# Mutations in a minibinder against an actinomycete DinB family protein

The binder covers a surface of helices and loops on a DinB family protein from Actinomycetes, where aromatic and aliphatic side chains lie among histidines and acidic residues. All structures and outcomes are computed rather than measured, with each effect inferred by comparing modelled interfaces.

Target sequence: MTAVAGGAGTAGGPLRSGGVTPPRNRPPGVADERTQLVGWLDLQRALVHYKCEGLAEEDAHRALLPTSPDMTVAGLVNHLRWVEHCWFDVLFLGRPADGNPQFGADAAADPRVGDTPLAQLLDEYARQCAASNAIVAAADLDDLGRNAEYGADGLTLRWILLHLVEEVARHVGHLDLLREQLDGTTGYY

Starting 64-residue minibinder: MKLDLEELEKMTMKELFKKAKEVAKANGGKLSPEAIRQFREAAQYKSDAWFFSDPIIIFLEKYQ

The two are predicted to dock like this:
């Protein structure tokens, strides 16, 4: 549990990684569309971090599904980083796809992270999520994607945000099951 | 323009995007329902069942 209380005197917060985890708050039940879309997406992003809290490093790299060996906690975190980059940097803004494995010779490579520490993967994910949010903050929900090469010029930012909520939530469900199998940890929040 | 599914299945994702655009251009800017099904089938071999590439699915819908 990583809720942050205001005020001085709270010591020894839930987990250590250099401070508080991102808040796991649902958006307000009554709010404008942008606040709700960004709020729901930020919740799913926060749940990715939550499901990784306290996991042993070796367990983060264990393949539990014989027919899906790339389905690991570490692989999912890296995949989600590149999903964010794909949709916001490449497809919405029209930036070059260079360096994103989803556009490379082997699109199945993005969950293959070798021995990269989970903490590094989470840090890279958090940085990409912050960059994604900066892109969203600078645009209107009705703006179309700029990448015509990959068809994003037929999609609004609104559509992209909804898809990201869908995709991150689905993968959080995968993380739920992997985490329980690895060390028995459960819990939605 | 004729489609060879075996050839499509060997393409990288980037090659599939290029091929789909080429076929659409040769067909008045659209892909037939059959061509769309073939591109979708070829794309599913580029990732396992849990990491299926959404960008090509969206791309193909542009040409319906």
């Amino acid at each position: 549990m990583t809720a942050v209380a205001g005020g001085a005197g709270t010591a020894g917060g839930p987990l250590r990684s250099g401070g508080v985890t991102p808040p796991r708050n649902r958006p307000p039940g009554v709010a404008d569309e942008r606040t709700q879309l960004v709020g729901w997406l930020d919740l799913q992003r926060a749940l990715v971090h939550y499901k990784c809290e306290g996991l042993a490093e070796e367990d983060a790299h264990r393949a539990l599904l014989p027919t899906s060996p790339d389905m690991t906690v570490a692989g999912l975190v890296n995949h989600l980083r590149w999903v964010e980059h794909c949709w916001f940097d490449v497809l919405f803004l029209g930036r070059p796809a260079d360096g994103n494995p989803q556009f490379g010779a082997d699109a199945a490579a993005d969950p293959r992270v070798g021995d990269t520490p989970l903490a590094q993967l989470l840090d890279e994910y958090a940085r990409q999520c912050a960059a994604s949010n900066a892109i969203v903050a600078a645009a209107d929900l009705d703006d179309l994607g700029r990448n015509a090469e990959y068809g994003a010029d037929g999609l609004t930012l609104r559509w992209i945000l909804l898809h990201l909520v869908e995709e991150v939530a689905r993968h959080v469900g995968h993380l739920d099951l992997l985490r329980e199998q690895l060390d028995g940890t459960t819990g939605y929040y | 323009m004729k489609l060879d599914l075996e050839e499509l299945e060997k393409m990288t994702m980037k090659e599939l995007f290029k091929k789909a655009k080429e076929v659409a251009k040769a067909n008045g800017g659209k892909l037939s329902p059959e061509a769309i099904r073939q591109f979708r089938e070829a794309a599913q071999y580029k990732s396992d069942a849990w990491f299926f590439s959404d960008p090509i699915i969206i791309f193909l819908e542009k040409y319906q």

Initially, binder loop residues Trp50 and Phe51 lie against target Met71, while the binder's fourth helix meets target Trp87, Tyr150 and Trp159. Each variant is built on, and compared with, the best design so far.

## A49P/W50Y

The A49P/W50Y variant is a better predicted binder than the starting design. Binder Pro49 touches target Thr67, where alanine had no steady contact. Tyr50 gives up tryptophan's hydrogen bond to target Ser68 but rests against Leu65, Ser68, Met71 and His174, and binder Asp48 now bonds to that serine. A stiffer loop and a better-fitting ring may both contribute. Both mutations are kept.

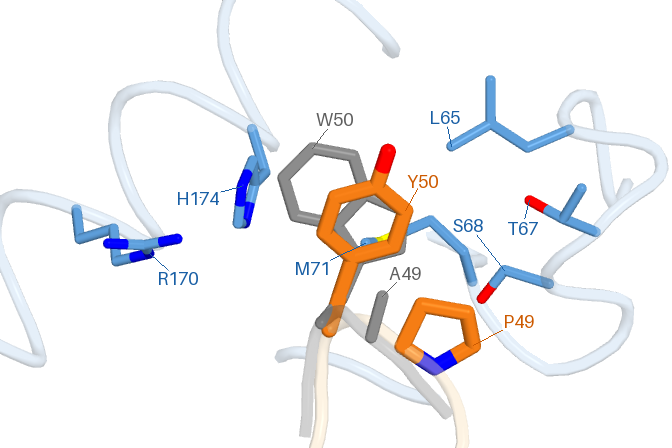
A49P/W50Y beside target Leu65, Thr67, Ser68, Met71 and His174, with old side chains gray, new ones orange and target residues blue. Each close-up shows one of several predicted models, with close polar atoms joined by dashes; the text counts only contacts that most of the models share.

## F17W/P55N

F17W/P55N is predicted to bind more weakly. In the binder's second helix, Trp17 meets target Tyr150 as phenylalanine did. Asn55, in the fourth helix, hydrogen-bonds to the backbone of target Gln102 and stays against Phe103, but loses proline's contact with Cys86. A polar amide may suit this largely nonpolar patch poorly.

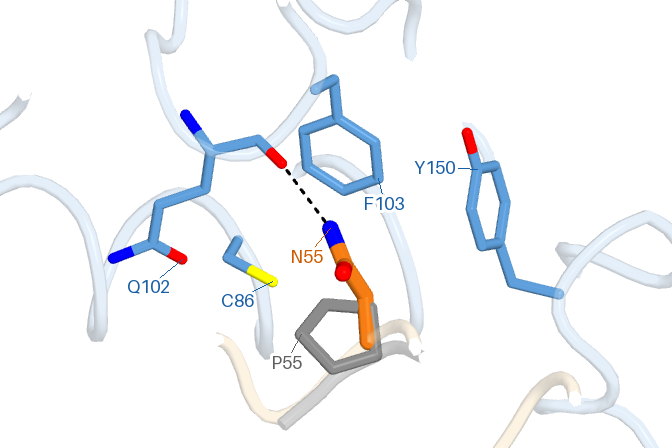
P55N with target Cys86, Gln102 and Phe103.

## K14R/I58V

Predicted binding tightens with K14R/I58V. Binder Arg14, in the second helix, forms a salt bridge with target Glu149, whereas lysine had no steady partner. The smaller Val58 retains isoleucine's contacts with target Trp87, Leu155 and Trp159. The new charge pair is a plausible cause, although neither mutation is tested alone. Both are carried forward.

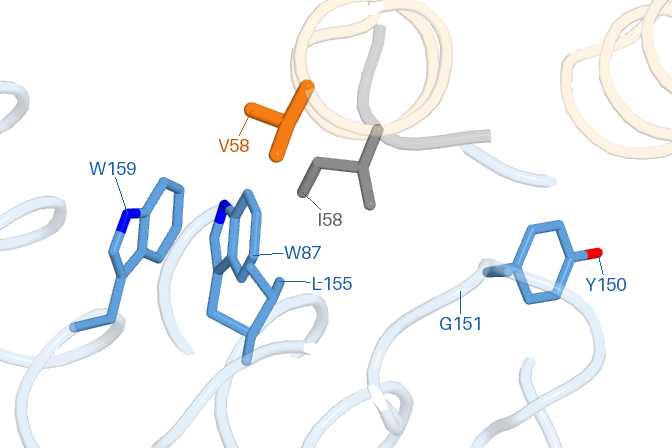
I58V with target Trp87, Leu155 and Trp159.

## D48E/Y50L

D48E/Y50L is a much poorer predicted binder. The longer binder Glu48 loses aspartate's hydrogen bonds to target Ser68 and the backbone of Asp70 and Met71, yet remains near the negative charge of Asp70. Leu50 keeps target Met71 but no longer reaches Ser68 or His174. Both mutations appear to loosen the binder loop's fit.

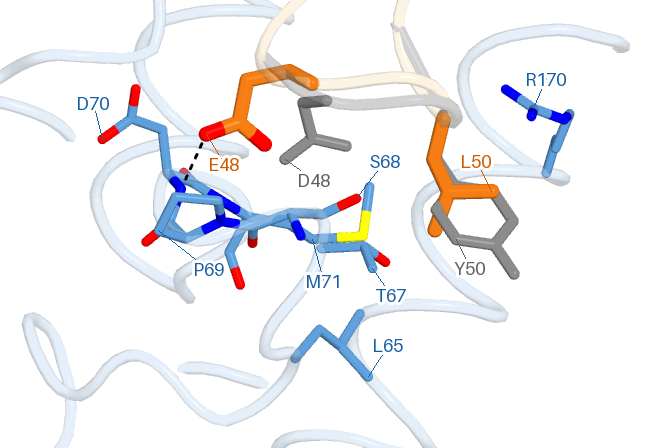
D48E/Y50L with target Ser68, Asp70 and Met71.

## D48N/S53P/P55G

The D48N/S53P/P55G variant is predicted to bind more weakly. Binder Asn48 removes the repulsion with target Asp70, but also forfeits aspartate's hydrogen bonds. Pro53, like serine, only grazes target Ala107. Gly55 gives up proline's nonpolar contacts with target Cys86, Trp87 and Leu91. These losses probably outweigh any electrostatic relief.

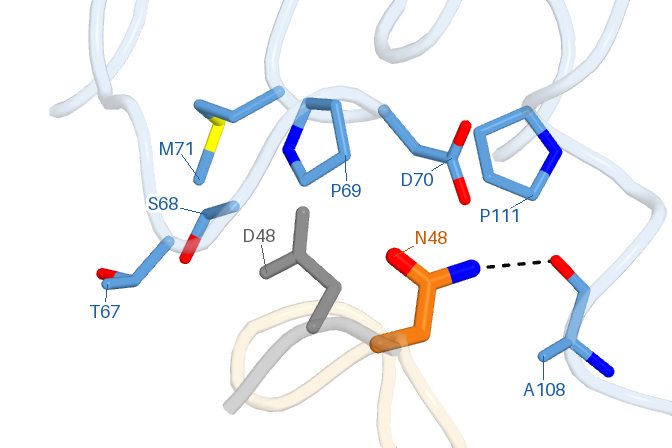
D48N with target Ser68, Asp70 and Met71.

## F17G/Y50W

With F17G/Y50W, the design becomes a poorer predicted binder. Binder Gly17 has no ring to lay against target Tyr150. The restored Trp50 touches target Met71 and His174, but lacks the Ser68 contact and the backbone hydrogen bond to Arg170 seen with tyrosine. Either mutation could account for the decline.

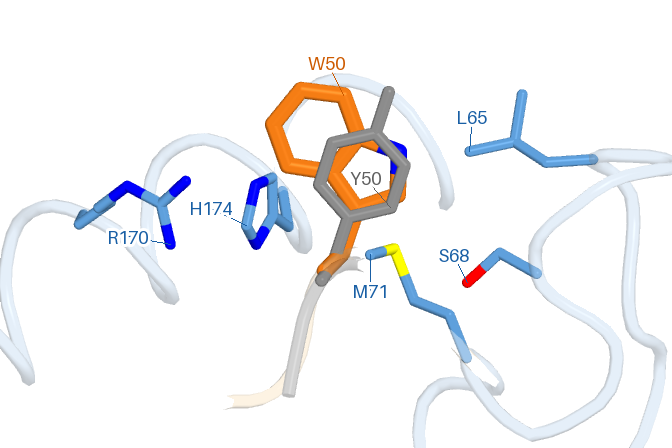
Y50W with target Ser68, Met71, Arg170 and His174.

## Y45F/F51Q

Y45F/F51Q is predicted to bind far more weakly. Phe45, in the binder's third helix, loses tyrosine's contacts, including hydrogen bonds to target Asp110 and the Ala107 backbone. Binder Phe51 had nestled among target Asp70, Met71, Leu76, His79, Pro111 and His171, of which glutamine retains only His79. The binder also shifts position, consistent with the loss of a hydrophobic anchor.

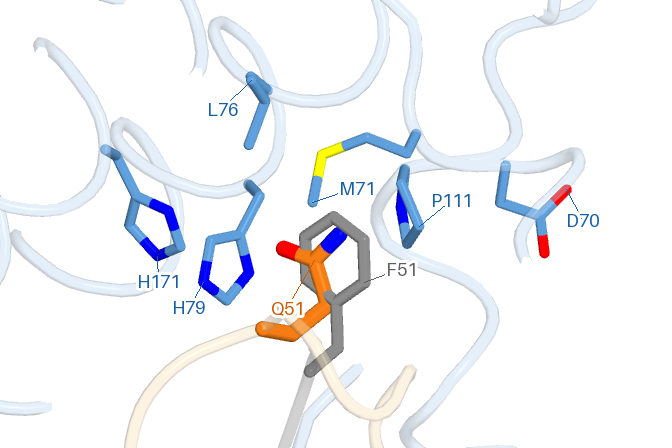
F51Q with target Met71, Leu76, His79 and Pro111.

## F17R/K21R

Predicted binding weakens with F17R/K21R. Binder Arg17 stays against target Tyr150, hydrogen-bonds to it and forms a salt bridge with Glu149. Nearby, binder Arg21 loses lysine's hydrogen bond to the Glu149 backbone, and binder Thr12 and Met13 leave target Ala105 and Phe103. The new polar contacts apparently do not compensate.

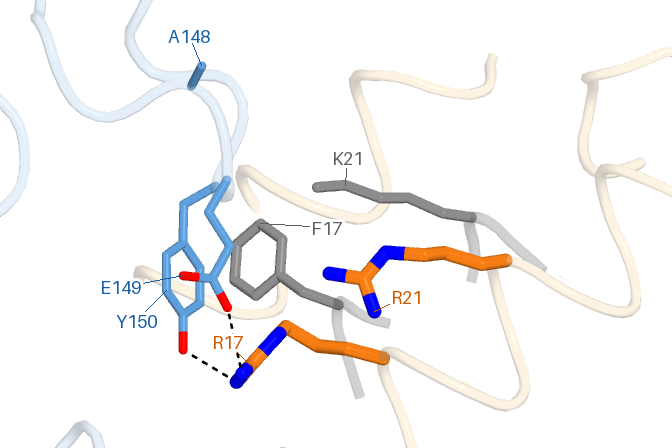
F17R/K21R with target Glu149 and Tyr150.

## Y45H/S47R/S53F

The Y45H/S47R/S53F variant is a much better predicted binder. Binder Arg47 trades serine's hydrogen bonds with target Asp70 and Arg112 for a salt bridge to Asp110 and a hydrogen bond to the Ala107 backbone. It thus takes over partners of binder Tyr45, whose histidine replacement makes no steady contact. Phe53 reaches target Cys86, Gln102 and Phe103, where serine merely brushed Ala107. Charge pairing and added nonpolar burial may share the credit, and all three mutations are kept.

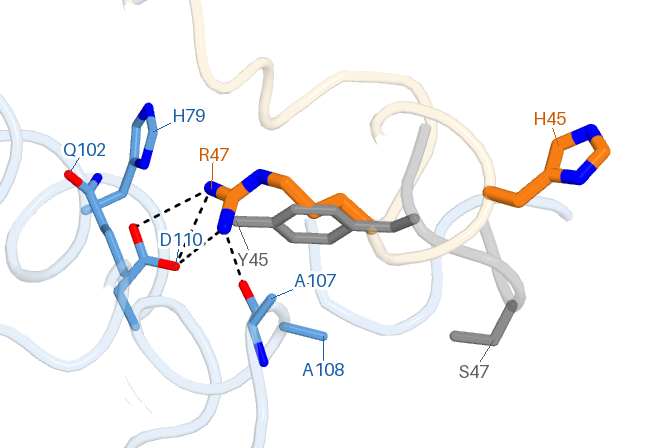
S47R and Y45H with target Ala107, Ala108 and Asp110, the old binder laid onto the new pose.

## F17W/Y50F

F17W/Y50F is predicted to bind much more weakly. Binder Trp17 still meets target Tyr150, and Phe50 keeps tyrosine's contacts with target Leu65, Ser68, Met71 and His174. Binder Thr12 and Lys46 lose touch with target Ala105 and Ala107, but the contacts do not readily explain so large a decline.

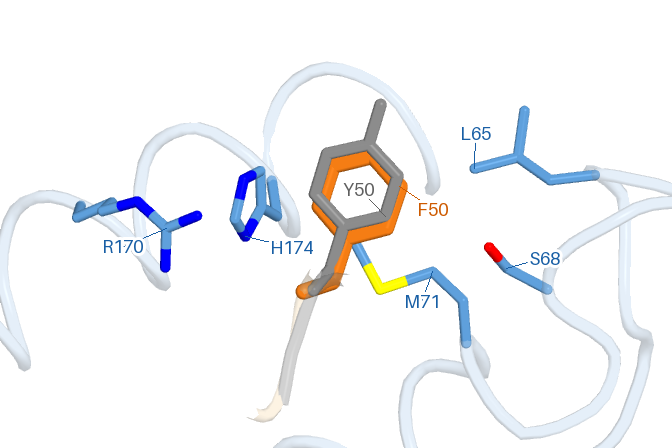
Y50F with target Leu65, Ser68, Met71 and His174.

## T12S/F52P

Predicted binding is essentially unchanged by T12S/F52P. Binder Ser12 leaves target Ala105 and only skims Gly104. Pro52 grazes target Arg170, as phenylalanine did along with His79. Both loop positions seem peripheral, and neither mutation is kept.

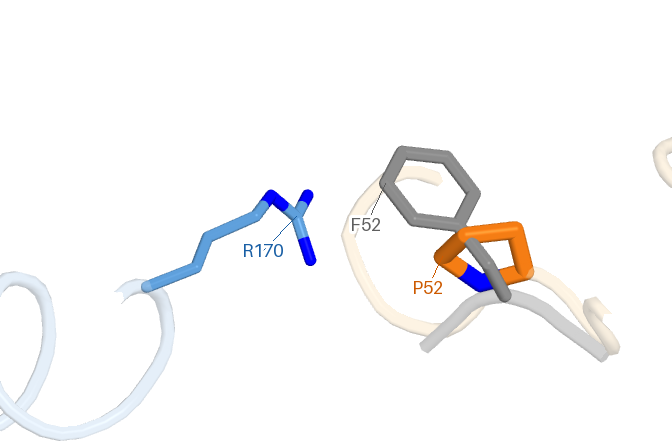
F52P with target Arg170.

## R47Y/P55N

R47Y/P55N yields a far poorer predicted binder. Binder Tyr47 rests against target Ala107 and Ala108, but loses arginine's backbone hydrogen bond and cannot form its salt bridge to Asp110. Asn55 keeps target Trp87 and loses Leu91. The missing charge pair may matter, although P55N also appeared in an earlier variant with weaker predicted binding.

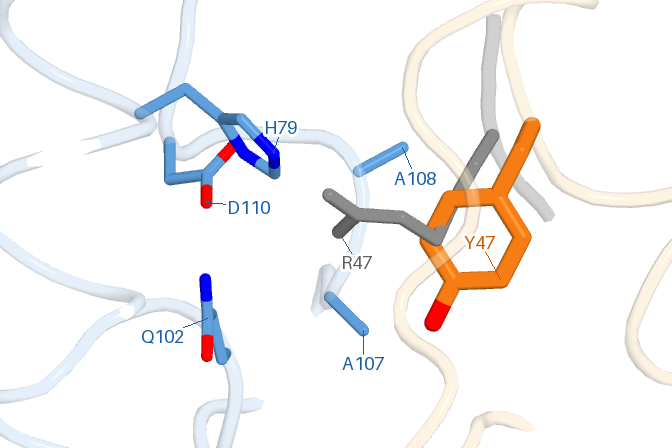
R47Y with target Ala107, Ala108 and Asp110.

## F17Y/F51W/K62R

The F17Y/F51W/K62R variant is predicted to bind far more weakly. Binder Tyr17 remains against target Tyr150, and Arg62 preserves lysine's bonds to target Asp153 and the Gly151 backbone. Trp51 occupies phenylalanine's pocket, gaining target His171 and losing Asp70. Binder Thr12, Arg14 and Lys46 lose contacts elsewhere, so added bulk may disturb the fit, but the cause is unresolved.

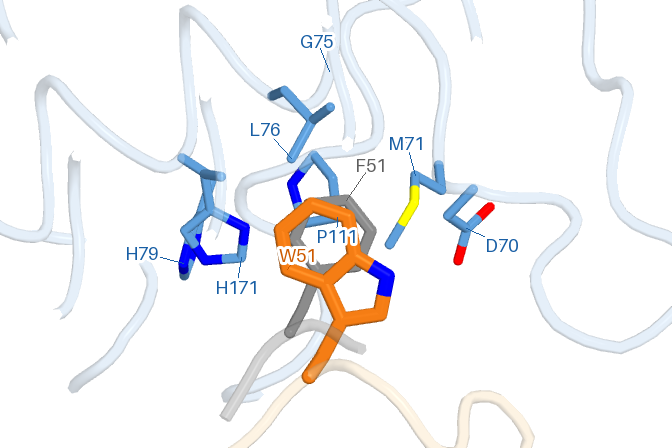
F51W with target Asp70, Met71, Leu76, His79, Pro111 and His171.

## E9K/T12S

E9K/T12S is predicted to bind about as tightly as the best design so far. Position 9, in the binder's first helix, has no steady target contact with either charge. Ser12 loses threonine's contact with target Ala105, apparently at little cost. Neither mutation is retained.

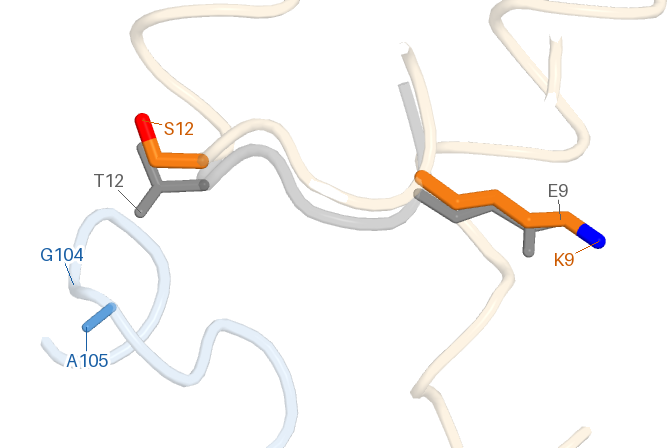
E9K/T12S with target Gly104 and Ala105.

## T12S/Q44N

T12S/Q44N is a much poorer predicted binder. Binder Ser12 keeps its contact with target Ala105, and position 44, in the third helix, has no steady target contact before or after. Binder Lys46 loses target Ala107, which hardly explains the decline. Since T12S was tolerated in other variants, suspicion falls on Q44N, perhaps because asparagine is less suited to helices.

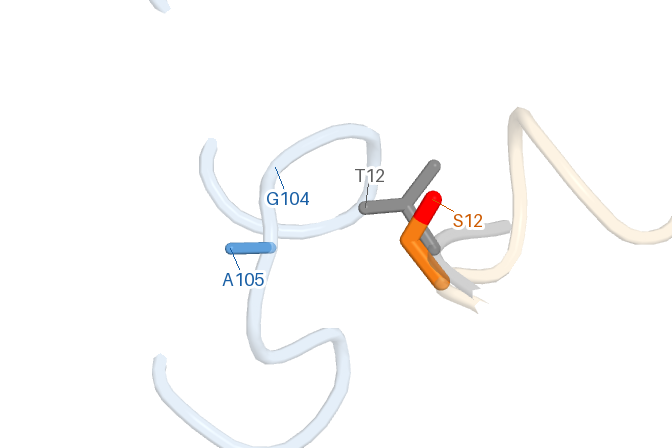
T12S with target Gly104 and Ala105.

## The resulting design and the target's preferences

The best design overall carries K14R/Y45H/S47R/A49P/W50Y/S53F/I58V and is predicted to bind far more tightly than the starting design, with a confidently modelled interface.

Final sequence: MKLDLEELEKMTMRELFKKAKEVAKANGGKLSPEAIRQFREAAQHKRDPYFFFDPIIVFLEKYQ

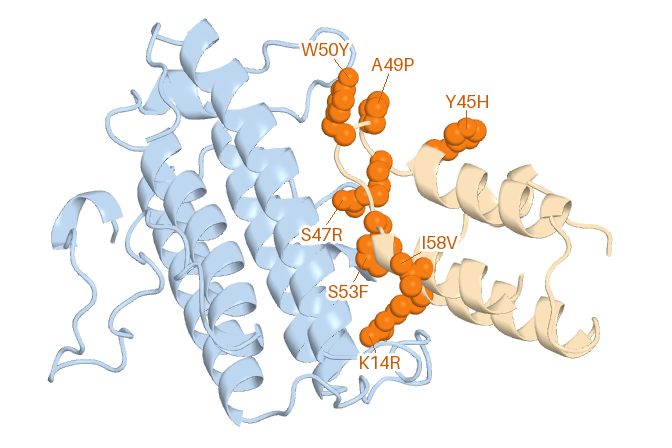
The whole final complex, target pale blue and binder pale orange, with side chains that differ from the start as orange spheres.

The predictions favor an aromatic binder loop: Tyr50 against target Met71 and His174, Phe51 among Leu76, His79 and Pro111, and Phe53 against Cys86 and Phe103. Beside it, the short binder Asp48 hydrogen-bonds to target Ser68. Compact, nonpolar binder Pro55 and Val58 cover target Trp87, Leu91, Leu155 and Trp159, while binder Phe17 and Phe59 meet target Tyr150. Positive side chains suit the target's acidic residues, with binder Arg47 pairing with Asp110, Lys62 with Asp153, and Arg14 now with Asp98.

Because the mutations come in groups, individual preferences remain inferences. The predictions argue against replacing binder Phe17, Asp48, Tyr50, Phe51 or Pro55, even with similar residues, and against removing the charge of Arg47 or shortening Gln44. Binder positions 9, 12 and 52 appear more tolerant.